Minibinder variants against the fucose-specific lectin from Suillus

Target, the Suillus fucose-specific lectin: MSDLLPTNFVGTAGAAVQTTDGNCRVYFQNKEYQIYQMMLTDPTSTTYTLQNLMTSPLPTARINTPIAAVSWSELQEIRVYYITADSKVQEMYFSKSGGMHKGHVLGTAVENSAFLYAQVAVKPRLVVRVGFQSSADPKTITEAVWDAGWKTRVL

Starting minibinder: NLEEEIERLEDMLGSAKMRYEDELEVVREENGGESLEFTPAQAVRGRAARAEIASLKAQLAAL

Here is the predicted structure of the unmutated complex.
């Protein structure tokens, strides 16, 4: 498995989530700028399965997008965040019935920003936090928070 | 035990609600921010999550 990553710039992003026993999913932008998933279902194996996620109706990723990911319930729930070609912070979500799906647009990032993080807590209730550098308030962090609904705050 | 089962069901319920809201947002965007009429495909998108929410609420009520 060679010739995967873009070589016309440095600092391309990757994000990973896993089960407690090491089954994992890794997200990256390949040399054709498509968002891929690498999957390992046997933690003792060195053989990954690859999937192009952009074959679903997902917005085109920005070239050299940051990527963040969170998961819970042993990979039964996955959320992946990237920046689109038109600078939107885009959510993808995993569904058992159909794989990765388009989720919410969480805001507009400043052009060429690499700042993106995601965090999840499941106790005492599900809270997901996604931080980005917004075009509206680029001097600080904007955080979209899922807590029984999405709300956005400037930190 | 009962406390662990309640916690498990509540975690699943929170996740299903998040998926349902994600499905509704996709439909809203496809309709340009207005939801005057759903296509057959749009009507199906949230159905599985809504059914799961109802099932989990029923299971919680039965405990």
């Amino acid at each position: 498995m060679s010739d995967l990553l873009p070589t016309n710039f440095v600092g391309t992003a990757g994000a990973a989530v896993q089960t407690t026993d090491g089954n994992c999913r890794v997200y990256f932008q390949n040399k054709e700028y498509q968002i891929y998933q690498m999957m390992l279902t046997d933690p003792t194996s060195t053989t990954y399965t690859l999937q192009n996620l952009m074959t679903s109706p997902l917005p085109t990723a920005r070239i050299n997008t940051p990527i963040a990911a969170v998961s819970w319930s042993e990979l039964q729930e996955i959320r992946v965040y990237y920046i689109t070609a038109d600078s939107k912070v885009q959510e993808m979500y995993f569904s058992k019935s159909g794989g990765m799906h388009k989720g919410h647009v969480l805001g507009t990032a400043v052009e060429n920003s690499a700042f993106l993080y995601a965090q999840v807590a499941v106790k005492p209730r599900l809270v997901v936090r996604v931080g980005f550098q917004s075009s509206a308030d680029p001097k600080t962090i904007t955080e979209a928070v899922w807590d029984a609904g999405w709300k956005t705050r400037v930190l | 035990n009962l406390e662990e089962e309640i916690e498990r069901l509540e975690d699943m319920l929170g996740s299903a609600k998040m998926r349902y809201e994600d499905e509704l947002e996709v439909v809203r965007e496809e309709n340009g921010g207005e939801s005057l009429e759903f296509t057959p495909a749009q009507a199906v998108r949230g159905r599985a999550a809504r059914a799961e929410i109802a099932s989990l609420k029923a299971q919680l009520a039965a405990l």

All structures and binding outcomes described here were computed, not measured.

1. As for p.Ser15Tyr, the binder ended up with weaker predicted binding than the starting design, which remained the baseline. Ser15, in the binder's first helix, had hydrogen-bonded to target Trp72 and rested against target Glu77. The variant could not be placed reliably on the target, perhaps because an aromatic ring needed more room than this site offered.

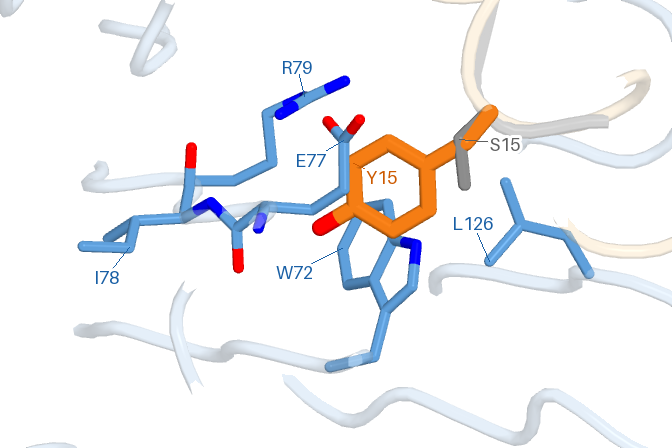
The p.Ser15Tyr variant laid onto the baseline's pose, with the old side chain gray, the new one orange and target residues, including Trp72 and Glu77, blue. Throughout, dashed lines are the polar contacts of just the one model drawn; the discussion ignores those that don't recur across predictions.

2. Introducing p.Arg19Tyr brought a decline in predicted binding. Binder Arg19 had formed a salt bridge with target Glu77 and lain against target Tyr93. No dependable binding arrangement emerged with tyrosine, so the missing positive charge was only a plausible explanation.

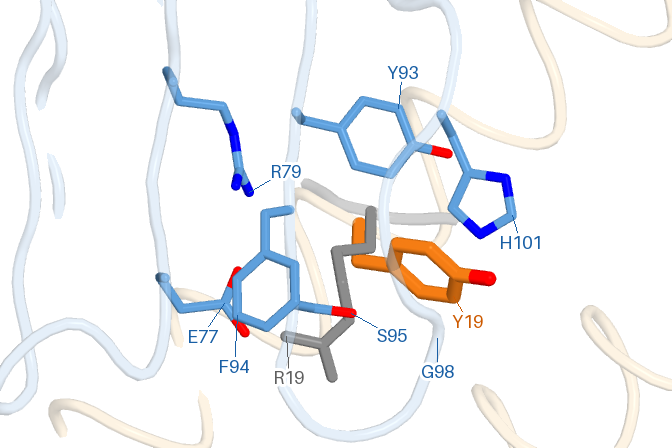
The p.Arg19Tyr change among target residues including Glu77, Arg79 and Tyr93.

3. When p.Asp11Ile + p.Gly14Asp was evaluated, the binder was predicted to bind far more strongly, and it became the baseline. Position 11 exchanged a salt bridge to target Lys123 for nonpolar contact with target Val122. Where Gly14 had only grazed target Leu126, Asp14 packed against it and hydrogen-bonded to its backbone. Either change, or both, could have supplied the gain.

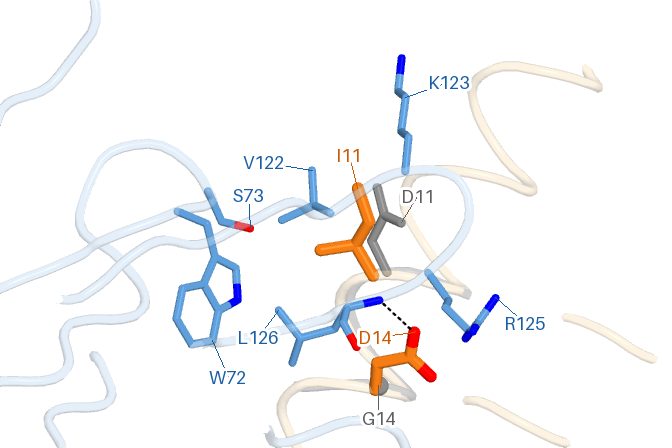
The p.Asp11Ile + p.Gly14Asp changes near target Val122, Lys123 and Leu126.

4. Once p.Glu29Met was made, the modelled interaction stayed about as strong, and the baseline stood. Binder Glu29 had only brushed target Lys102 and Val105, and methionine found no lasting partner, so there was apparently little to lose.

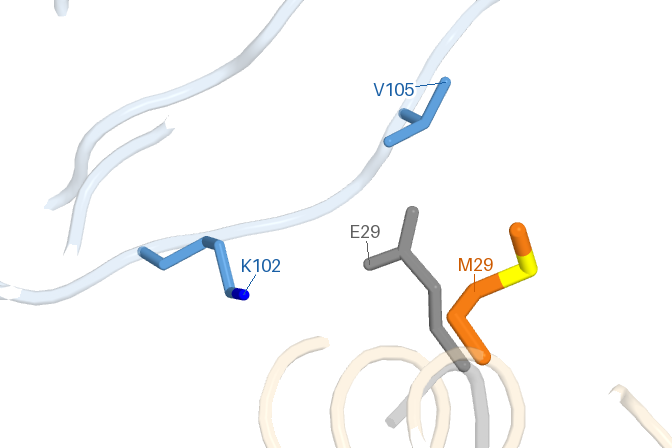
The p.Glu29Met change with target Lys102 and Val105.

5. With p.Lys17Leu + p.Val26Gln, predicted binding ended up about level, and neither change was kept. Position 17 stayed at the fringe of target Trp146. Val26 had packed against target Lys102 and Gly103, whereas Gln26 hydrogen-bonded to the backbone of both and still leaned on Lys102. Possibly offsetting those bonds, binder Glu23 lost its hydrogen bond to target Tyr93, and binder Arg45 its contact with target His101.

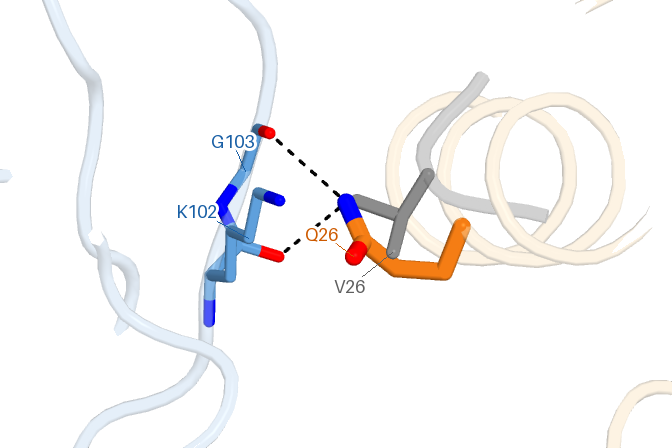
The p.Val26Gln change beside target Lys102 and Gly103.

6. Introducing p.Glu25Ser gave an improvement in predicted binding and a new baseline. Glutamate had simply rested against target His104, while serine kept that contact and added a hydrogen bond. Its short side chain probably held a hydroxyl at a suitable distance from the histidine. The gain came even though binder Arg45 no longer packed against target His101.

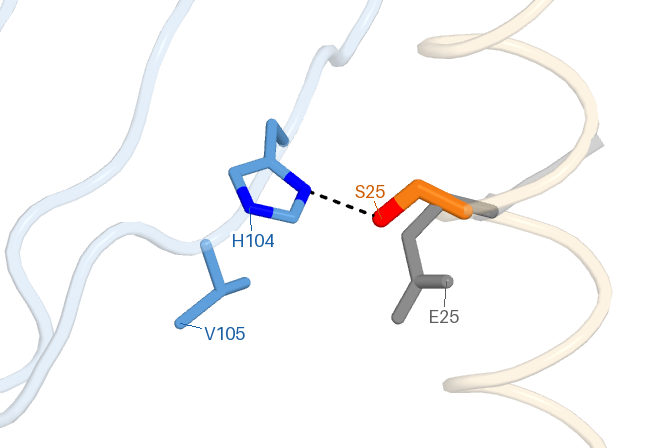
The p.Glu25Ser change beside target His104 and Val105.

7. On evaluation, p.Lys17Asp was predicted to bind about as strongly as the baseline and was not carried forward. Both side chains merely skimmed target Trp146, which may explain why reversing the charge mattered so little. Elsewhere, binder Glu30 gained a salt bridge to target Lys102 and binder Arg45 regained target His101, while binder Glu7 stopped packing against target Lys123.

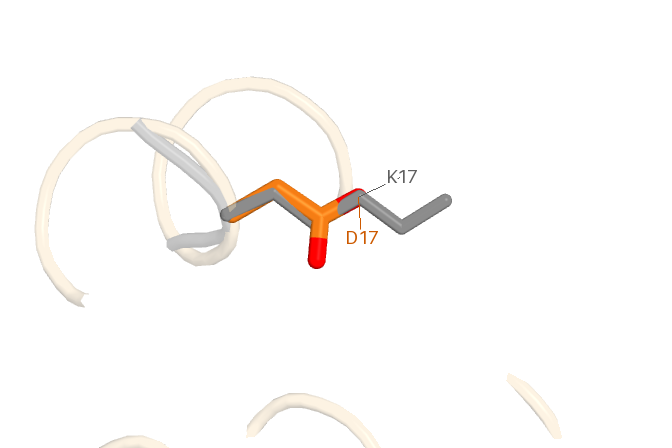
The p.Lys17Asp change, with no target residue near enough to draw.

8. Once p.Ile11Phe was made, the predicted interaction was severely undermined, so Ile11 stayed. Isoleucine had contacted target Val122, and phenylalanine reached target Trp72 and Leu126 as well. Binder Glu7 lost its packing against target Lys123, but that had also happened without net cost in variant 7. The contacts did not readily explain the drop, although the larger ring may have crowded the site.

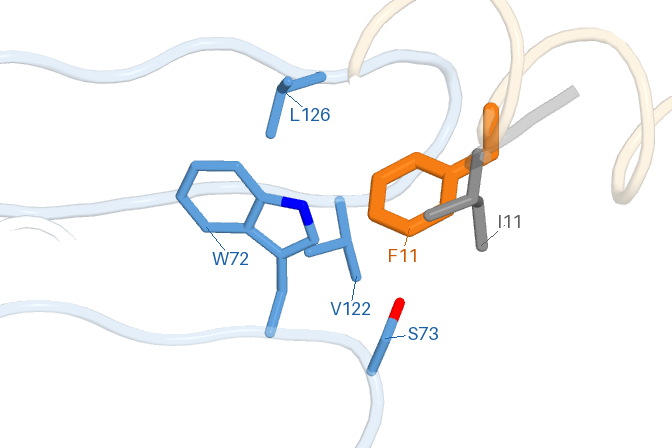
The p.Ile11Phe change among target Trp72, Ser73, Val122 and Leu126.

9. As for p.Ser15Arg, the binder ended up far worse in predicted binding and was set aside. Serine had hydrogen-bonded to target Trp72 and sat against target Glu77, whereas arginine left the binder's placement uncertain. Together with the tyrosine result, this suggested that position 15 had little space for a large side chain.

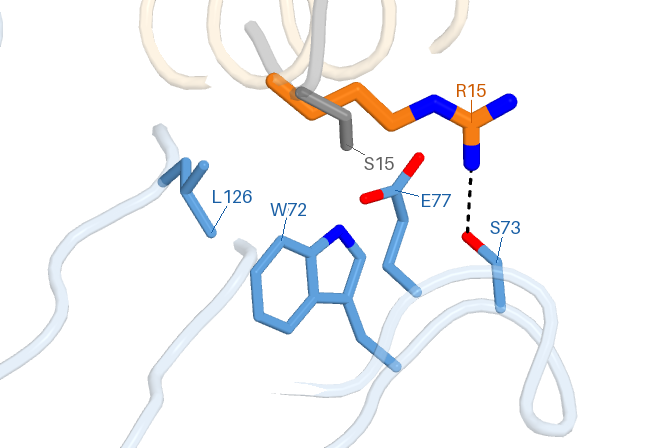
The p.Ser15Arg change with target Trp72, Ser73, Glu77 and Leu126.

10. Introducing p.Met18Trp + p.Asp22Tyr produced a steep decline in predicted binding, and both changes were dropped. Binder Met18 had nestled among target Trp72, Arg79, Leu126, Val128, Trp146 and Trp150. Binder Asp22 had hydrogen-bonded to target Trp150 and touched target Tyr93 and Gly103, despite the like charge of target Glu91 nearby. The variant yielded no trustworthy complex. Added bulk was a likely cause, but neither change could be blamed individually.

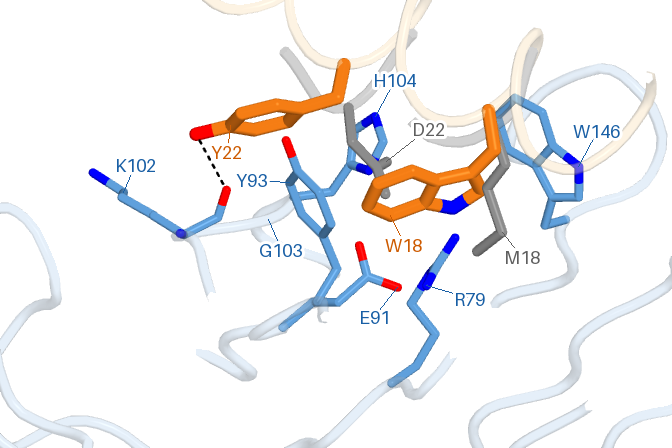
The p.Met18Trp + p.Asp22Tyr changes near target Arg79, Glu91, Tyr93 and Trp146.

11. When p.Arg19Lys + p.Val26Trp was evaluated, computed binding was far weaker than for the baseline, which was retained. Lys19 preserved the salt bridge to target Glu77 and contact with target Tyr93, but lost arginine's contact with target Ser95 and its proximity to the like-charged target Arg79. Trp26 lay against target Pro57 and Lys102 instead of Lys102 and Gly103. Binder Arg45 gained packing and binder Glu7 lost it, as in variant 7. The shorter lysine, the bulky tryptophan or both may have been responsible.

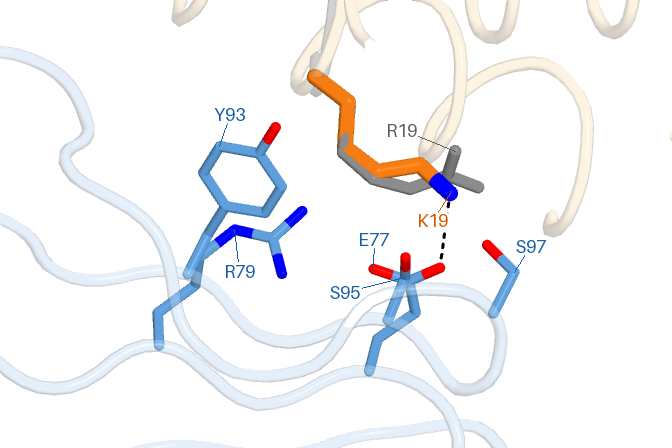
The p.Arg19Lys change near target Glu77, Arg79, Tyr93 and Ser95.

12. Once p.Glu23Phe was made, the modelled interaction was strengthened, and this variant became the baseline. Glu23 had packed against target Tyr93 and hydrogen-bonded to it, yet phenylalanine hardly reached it. The benefit may have been indirect: Arg45, in the binder's second helix, gained hydrogen bonds to target Tyr93 and His101, and binder Glu30 formed a salt bridge with target Lys102.

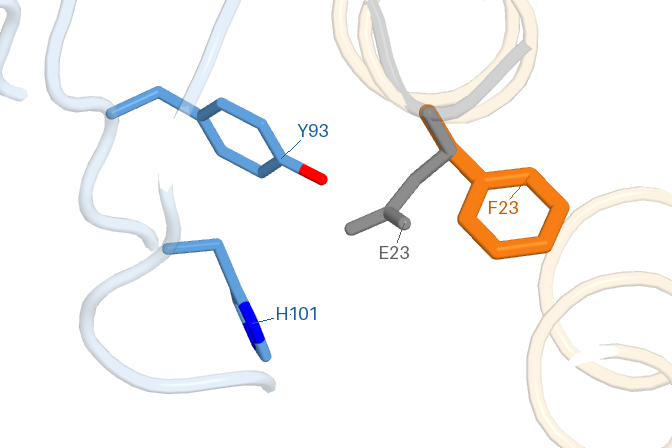
The p.Glu23Phe change with target Tyr93 and His101.

13. With p.Val26Asn, predicted binding ended up worse, so valine was retained. Asparagine hydrogen-bonded to the backbone of target Lys102 and Gly103 but gave up valine's packing against Gly103, and binder Glu30 lost its salt bridge. Glutamine had made the same direct contacts without a net penalty in variant 5, although in a different background, so the contacts left the cause unsettled.

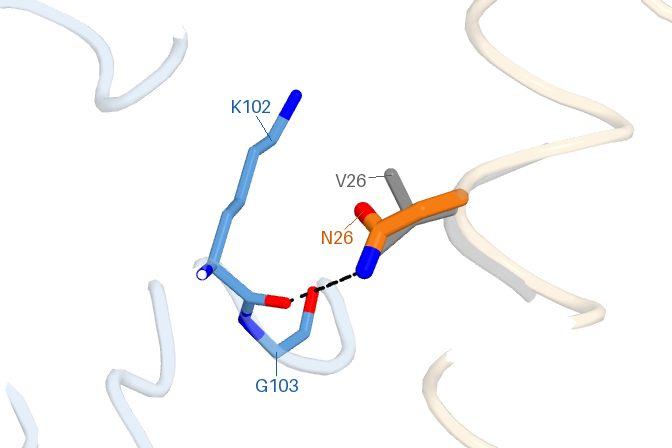
The p.Val26Asn change beside target Lys102 and Gly103.

14. Introducing p.Ser15Thr + p.Met18Pro led to a large fall in predicted binding, and neither change was kept. Ser15 had hydrogen-bonded to target Trp72 and Met18 had occupied the target's tryptophan-rich patch, but the variant's contacts could not be established. Proline tends to disrupt helices and threonine adds a branch near the backbone, so either might have disturbed the fit.

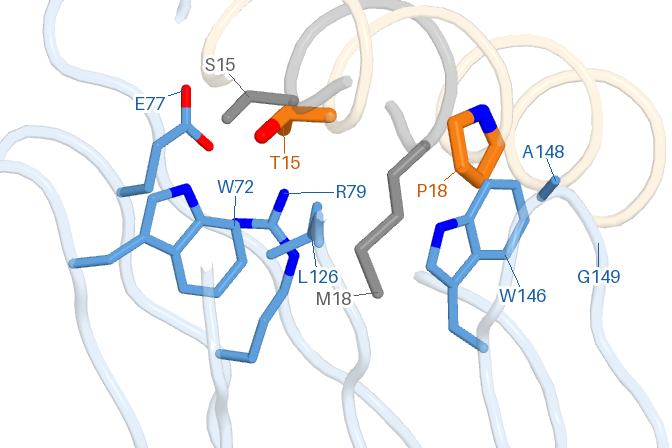
The p.Ser15Thr + p.Met18Pro variant laid onto the baseline's pose, near target Trp72, Glu77, Leu126 and Trp146.

15. On evaluation, p.Glu30Asp roughly matched the baseline in predicted binding and was not adopted. The shorter acidic side chain still formed the salt bridge with target Lys102, consistent with a conservative change.

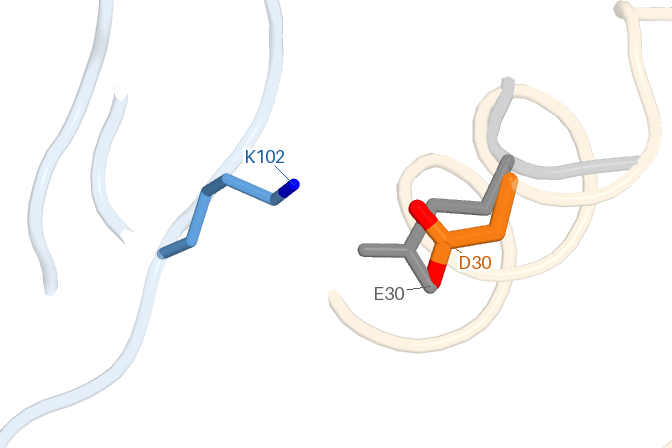
The p.Glu30Asp change with target Lys102.

16. Once p.Glu30Tyr was made, the predicted interaction was preserved, and the baseline stood. Tyrosine lost the salt bridge to target Lys102 and made no persistent contact, but binder Glu29 paired with that lysine instead. Either the neighbour compensated or this bridge contributed little.

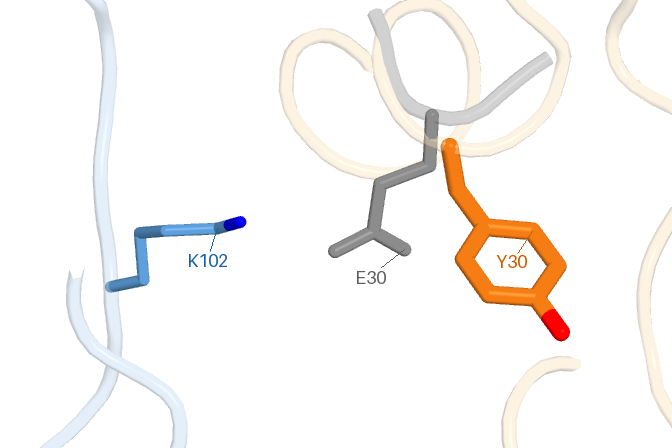
The p.Glu30Tyr change with target Lys102.

17. As for p.Glu29Leu, the binder was expected to bind about as well as before, and glutamate stayed. Both side chains made only glancing contact with target Val105. As with methionine, a nonpolar residue here seemed too peripheral to help.

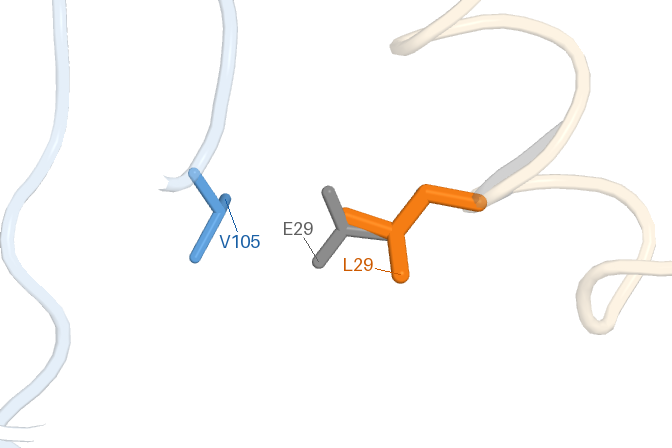
The p.Glu29Leu change with target Val105.

18. Introducing p.Lys17Arg brought no appreciable shift in predicted binding, leaving the baseline unchanged. Arginine, like lysine, scarcely met target Trp146, again suggesting that position 17 had little role at the interface.

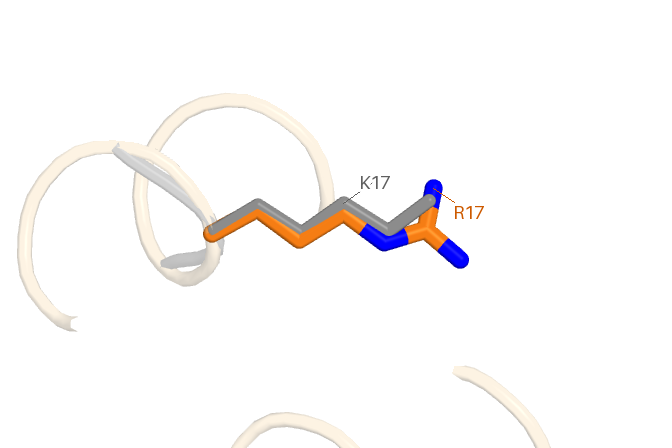
The p.Lys17Arg change, with no target residue near enough to draw.

The best design overall carried p.Asp11Ile + p.Gly14Asp + p.Glu23Phe + p.Glu25Ser. It ranked far above the start in predicted binding, and its interface was modelled with confidence.

Final sequence: NLEEEIERLEIMLDSAKMRYEDFLSVVREENGGESLEFTPAQAVRGRAARAEIASLKAQLAAL

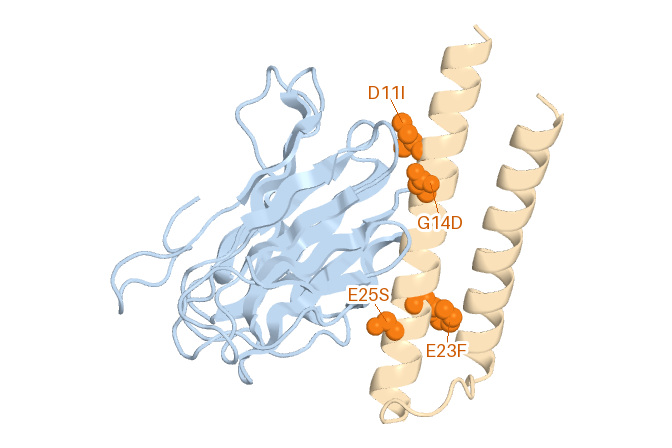
The whole final complex, with the target pale blue, the binder pale orange and side chains that differ from the start as orange spheres.

Against this lectin, the predictions favored an interface carried by the binder's first helix. At its centre were flexible, nonpolar Met18 against target Trp72, Trp146 and Trp150, small Ser15 hydrogen-bonding to target Trp72, positive Arg19 paired with target Glu77, and Asp22 hydrogen-bonding to target Trp150. On one side, aliphatic Ile11 against target Val122 and Asp14 at the backbone of target Leu126 were favored as a pair. On the other, the predictions preferred small, polar Ser25 at target His104 and compact Val26 against target Lys102 and Gly103. Phe23 was also favored, possibly because it let binder Arg45 engage target Tyr93 and His101.

Binder positions 17, 29 and 30 tolerated every replacement tried, without predicted gain. The predictions disfavored large residues at 15, phenylalanine at 11, tyrosine at 19 and asparagine at 26. They also disfavored, though only in combination, aromatic rings at 18 and 22, Lys19 with Trp26, and Thr15 with Pro18. A side chain's fit to its site appeared to matter more than how much of the target it touched.